The binder, a nanobody, covers a patch of a rosid UspA domain-containing protein where β-strands meet neighboring helices and loops. This surface mixes hydrophobic side chains with acidic and basic ones.

Target sequence: MEAQEEKIYVALGDELQDGCKTLEWTLGRWKSQPISIVILHVTYKLSGKDYVYTPFGKLPASSVSDEKLKILRKYEQEKIDKILSKYISFCGKVKAEIFNVEKYDEPIHKLILDLISGLHITKLVIGFAFIKSSSWYATA

Starting nanobody: DVQLQASGGGSVQAGGSLRLSCVASQNISNFNTMGWYRQVPGSQRERVALIFEEFKLYAGSVEGRFTISRDNAKNSIYLQMNNLKPEDSAVYYCRANRRRSYWGQGTQVTVSS

At the start, the binder's CDR2 residues L50 and F52 rest on target F99, while its F55 lies against the helix bearing target L115 and L119. Binder E53 pairs with target K7, and binder N32 hydrogen-bonds to target E97. The framework meets target E102 and Y104.

Numbering runs sequentially along each chain, without an antibody scheme, and every mutation is in the binder. All structures and outcomes are computed rather than measured, so read each binding effect as a prediction. Each design is built from and compared with the incumbent, the best design so far.

## Design 1

Following R95F in CDR3, how does predicted binding compare with that of the starting nanobody?

Result: It is better, and this design becomes the incumbent.

Arginine's salt bridge with target E102 gives way to phenylalanine packing against the same residue. The pose shifts: binder T33 reaches target F99 and binder Y37 reaches target Y104, while binder R47 also loses its salt bridge to target E102. The new packing may offset the lost charge pairs.

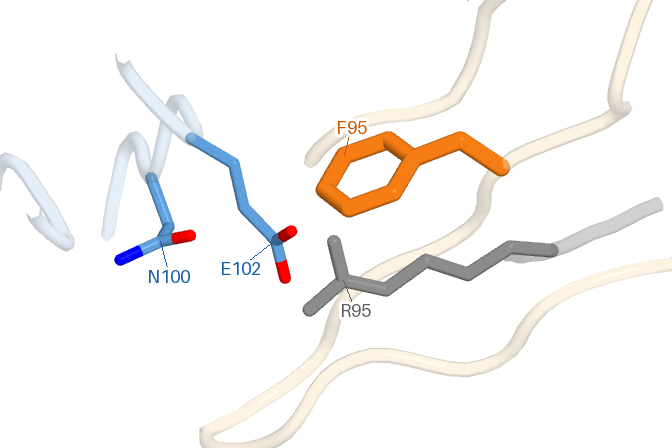
R95F near target N100 and E102, with the old side chain gray, the new one orange and target residues blue. In every panel, a dashed line is a polar contact in that particular model; the text counts only contacts that most of the models share.

## Design 2

Will the target be bound less tightly after N97Q+R99Y in CDR3?

Result: No, more tightly, by prediction. Both mutations carry forward.

Binder Q97 only grazes target N100, where asparagine packed. Binder Y99 still leans on target S85 but lacks arginine's hydrogen bonds to target Q77 and S85. The pose shifts, and binder N32 packs against target E97. Neither mutation can be credited alone.

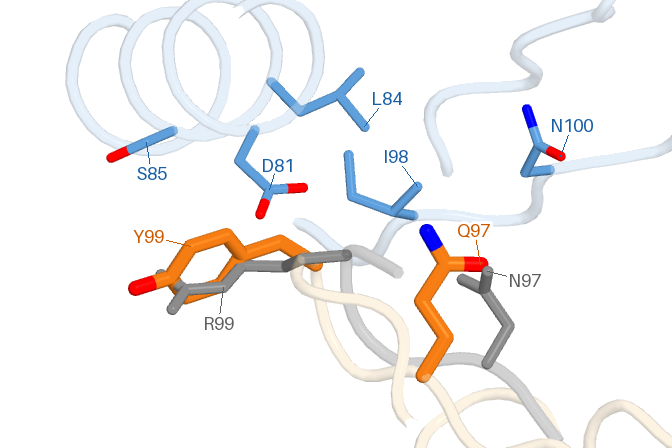
N97Q+R99Y beside target L84, S85, I98 and N100.

## Design 3

Up, down, or flat: predicted binding after N32S+F55H?

Result: Far down. The incumbent stays.

In the incumbent, N32 of CDR1 hydrogen-bonds to target E97, and F55 covers target F99, L115, G118 and L119. The variant cannot be placed reliably. Polar histidine may suit that hydrophobic patch poorly, but serine could also contribute.

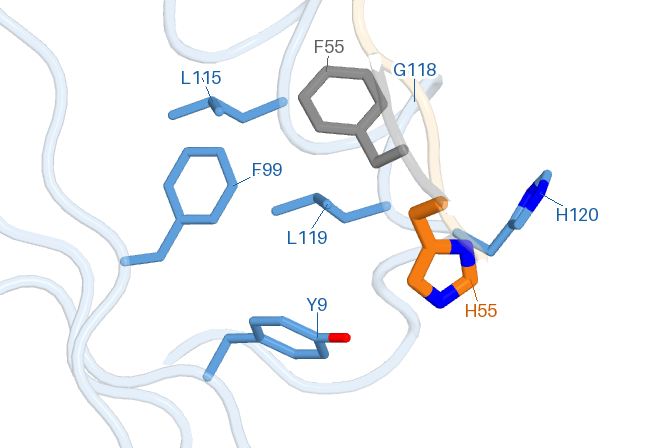
F55H with target F99, L115, G118 and L119.

## Design 4

Does F52Y+R100E leave binding increased, decreased, or unchanged?

Result: Increased, as modeled. This is the new incumbent.

Binder Y52 keeps the ring's contact with target F99 and L119, loses target V38, and adds a hydrogen bond to target E97. In CDR3, E100 only brushes target D81, where arginine packed. Tyrosine's hydroxyl plausibly helps at the patch's polar rim, though its effect is not isolated.

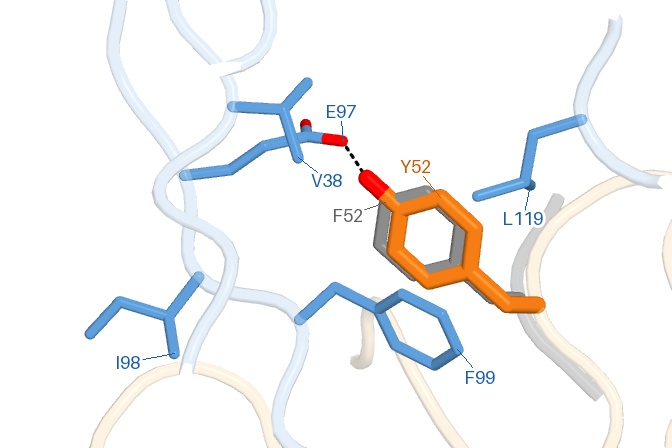
F52Y among target V38, E97, F99 and L119.

## Design 5

Following E53D+F55Y in CDR2, how does the binder compare with the incumbent?

Result: It is predicted to bind far worse and is set aside.

No dependable pose emerges. Aspartate may be too short to preserve binder E53's salt bridge with target K7, and tyrosine may push a hydroxyl into the hydrophobic patch beneath binder F55.

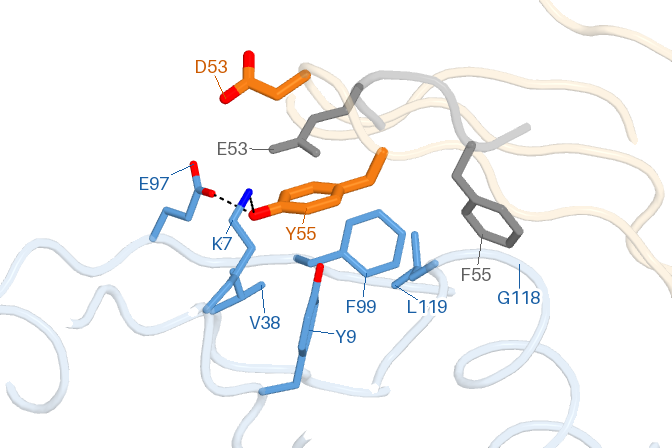
E53D+F55Y near target K7, E97, F99 and L119.

## Design 6

Will the target be bound less tightly after E53R?

Result: Yes, far less tightly in the prediction. The incumbent holds.

Binder E53 pairs with target K7 while sitting near the like-charged target E97. Arginine reverses this, bridging to the glutamate and bringing positive charge beside the lysine. This single mutation suggests that the two salt bridges are not interchangeable, and that complementing target K7 matters more.

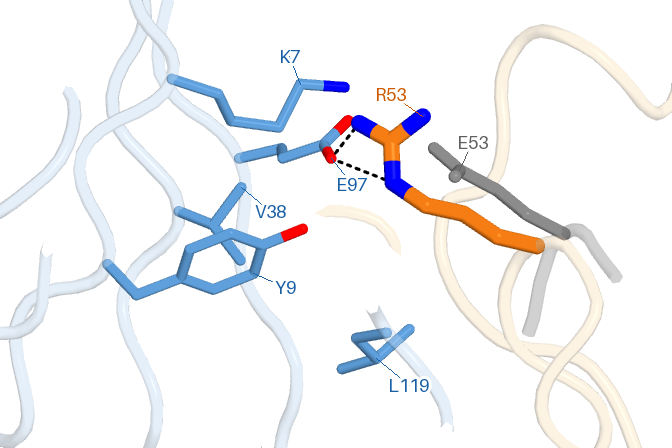
E53R with target K7 and E97.

## Design 7

Up, down, or flat: modeled binding after T33L+E53W?

Result: Sharply down. Neither mutation is kept.

In CDR1, L33 packs against target F99, which threonine only skimmed. Binder W53 hydrogen-bonds to target E97 but forfeits the salt bridge to target K7. The pose shifts and framework contacts rearrange. The lost charge pair is again a suspect, though leucine may share responsibility.

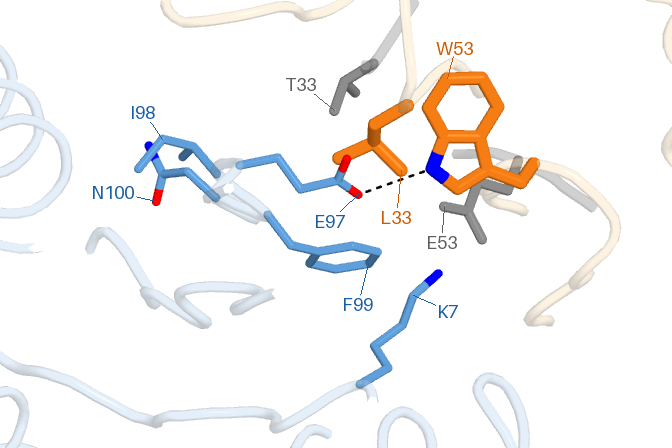
T33L+E53W beside target K7, E97 and F99.

## Design 8

Is binding increased, decreased, or unchanged by Y52N+Y99F?

Result: Greatly decreased, by prediction. The incumbent remains.

In the incumbent, Y52 engages target E97, F99 and L119, while Y99 touches target I88. The variant's placement is uncertain. Small, polar asparagine probably cannot replace the ring's packing, but the loss of binder Y99's hydroxyl could matter too.

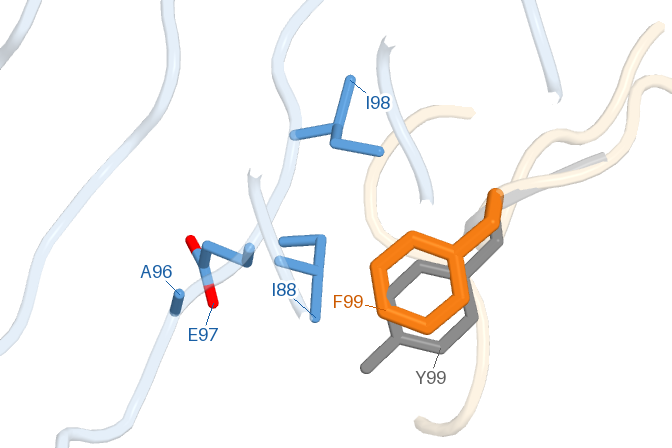
Y99F, overlaid on the earlier design's pose, near target I88, A96 and I98.

## Design 9

Following N32M+R98V, how does binding compare with the incumbent's?

Result: It is expected to be far worse, so both mutations are dropped.

Beforehand, binder N32 lies against target E97, and R98 in CDR3 scarcely reaches target I98. Methionine may be a poor neighbor for that acidic side chain, but without a trustworthy pose the cause stays open.

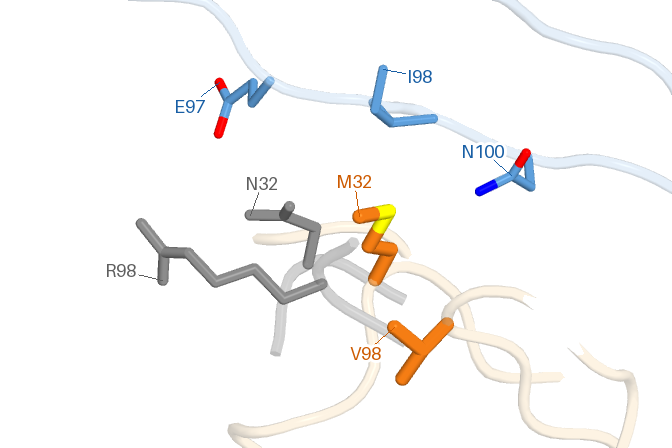
N32M+R98V with target E97, I98 and N100.

## Design 10

Will the target be bound less tightly after F95R+R98Y?

Result: No, more tightly, as computed. This design takes over as incumbent.

By now binder F95 has no consistent target contact, and restoring arginine recovers the salt bridge with target E102. Binder Y98 lightly brushes target A96 through I98, where arginine grazed only the last. Binder N32 gains a hydrogen bond to the backbone of target I98, and binder L50 settles on target F99. The best residue at binder position 95 may depend on its surroundings, or R98Y may supply the gain.

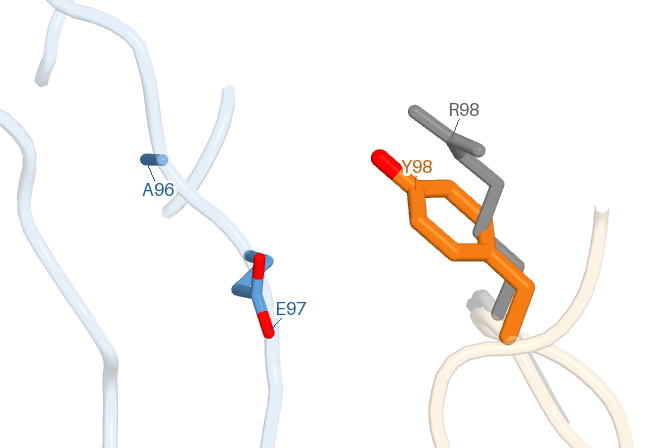
R98Y beside target A96 and E97.

## Design 11

Up, down, or flat: predicted binding after T33D+Y99F?

Result: Steeply down. The incumbent stands.

Binder D33 presses on target F99, which threonine hardly met. Binder Y99 packed against target S85 and I98, whereas phenylalanine just grazes the serine. The pose shifts, and binder N32 loses its hydrogen bond to target E97. Placing a carboxylate against a hydrophobic ring may be costly, as may removing the hydroxyl.

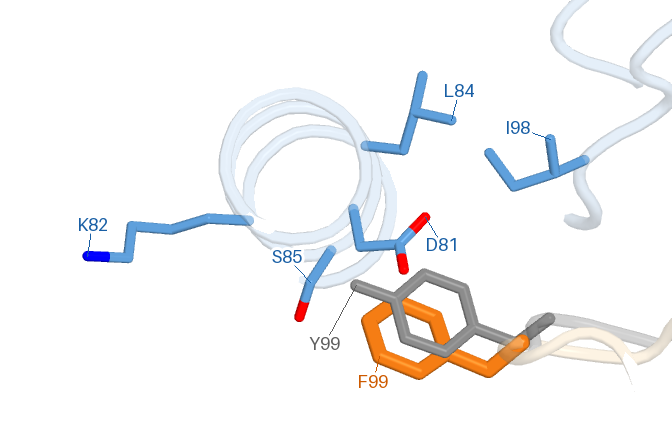
Y99F near target D81, L84, S85 and I98.

## Design 12

How would you classify the effect of Y52K+F55L on binding: increased, decreased, or unchanged?

Result: About unchanged in the prediction. The incumbent is retained.

The pose, however, is different. Binder K52 still touches target F99 but hydrogen-bonds to the backbone of target I98 instead of to target E97. Binder L55 leaves the helix and lies on target V38, E97 and F99. The tie seems to reflect an alternative fit, so it says little about these residues in the incumbent's pose.

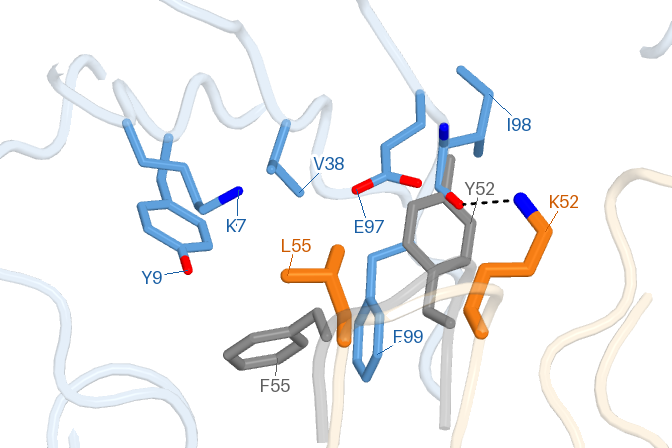
Y52K+F55L, with the old binder overlaid on the new pose, near target V38, E97, I98 and F99.

## Design 13

Following Y52I+F55R, how does the binder compare with the incumbent?

Result: Its predicted binding is far worse, and it is discarded.

Both CDR2 rings covering target F99 and L119 are gone, and no convincing pose appears. Arginine probably suits the hydrophobic patch poorly, and this pair apparently finds no alternative fit like that of Y52K+F55L.

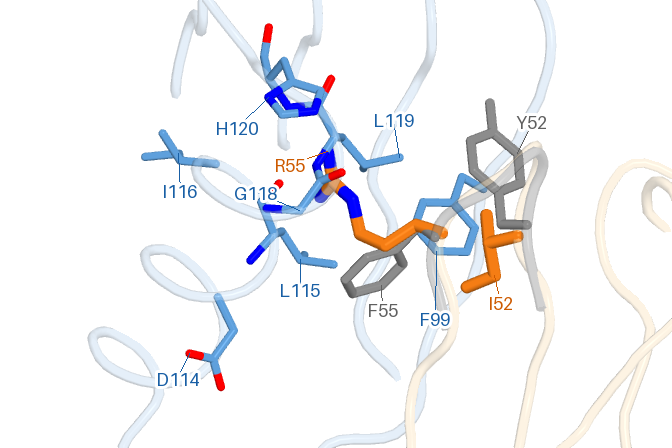
Y52I+F55R, overlaid on the earlier design's pose, near target F99, L115 and L119.

## Design 14

Will the target be bound less tightly after N32S+F55W?

Result: Yes, much less tightly, as modeled. Neither mutation carries forward.

Binder S32 keeps the hydrogen bond to the backbone of target I98 but loses the one to target E97. Binder W55 touches the same residues as phenylalanine, while binder L50 moves from target F99 to V101. The missing bond, tryptophan's bulk, or both could be responsible.

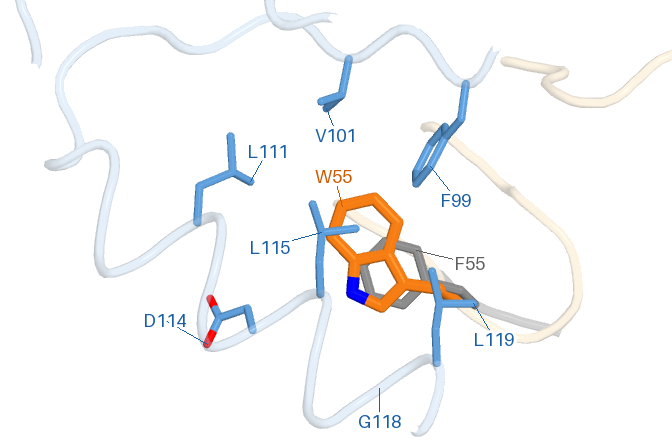
F55W among target F99, V101, L115 and L119.

## Design 15

Up, down, or flat: computed binding after Q97S?

Result: Down. The incumbent keeps its place.

Binder Q97 only skims target N100, and the shorter serine makes no lasting contact. So faint a contact does not readily explain the loss.

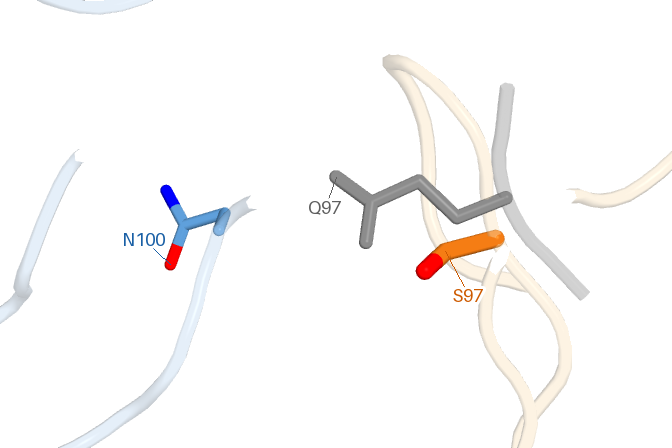
Q97S near target N100.

## What the target wants

The overall best is design 10, which differs from the start by F52Y+N97Q+R98Y+R99Y+R100E. It is predicted to bind far better than the starting nanobody, with moderate confidence in the modeled interface.

Final sequence: DVQLQASGGGSVQAGGSLRLSCVASQNISNFNTMGWYRQVPGSQRERVALIYEEFKLYAGSVEGRFTISRDNAKNSIYLQMNNLKPEDSAVYYCRAQYYESYWGQGTQVTVSS

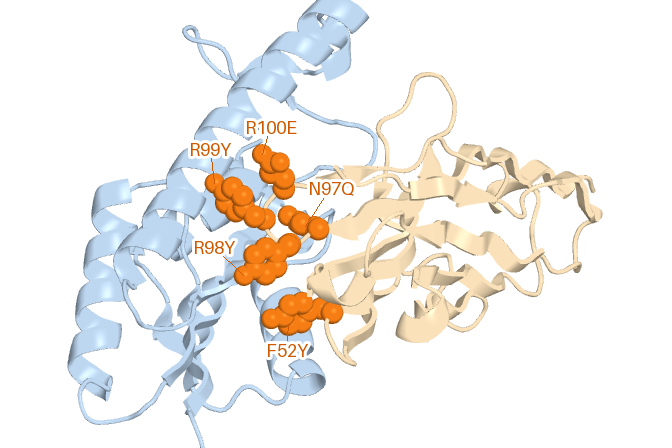
The whole final complex, with the target pale blue, the binder pale orange and side chains that differ from the start as orange spheres.

The predictions favor a CDR2 that covers target F99 and the adjacent helix with binder L50, Y52 and F55, the tyrosine also bonding to target E97. Around this hydrophobic center they favor matched polar partners: binder E53 for target K7, and binder N32 for target E97 and the I98 backbone. Binder Y37, R47 and R95 engage target E102, although phenylalanine is preferred at position 95 in the starting background. In CDR3, the predictions favor glutamine over serine at 97, while Y98, Y99 and E100 are supported only in combinations.

They argue against reversing the charge at binder position 53. Less certainly, since these mutations come in pairs, they disfavor replacing binder N32 or T33, removing binder Y99's hydroxyl, putting asparagine or isoleucine at 52, or making position 55 bulkier or more polar.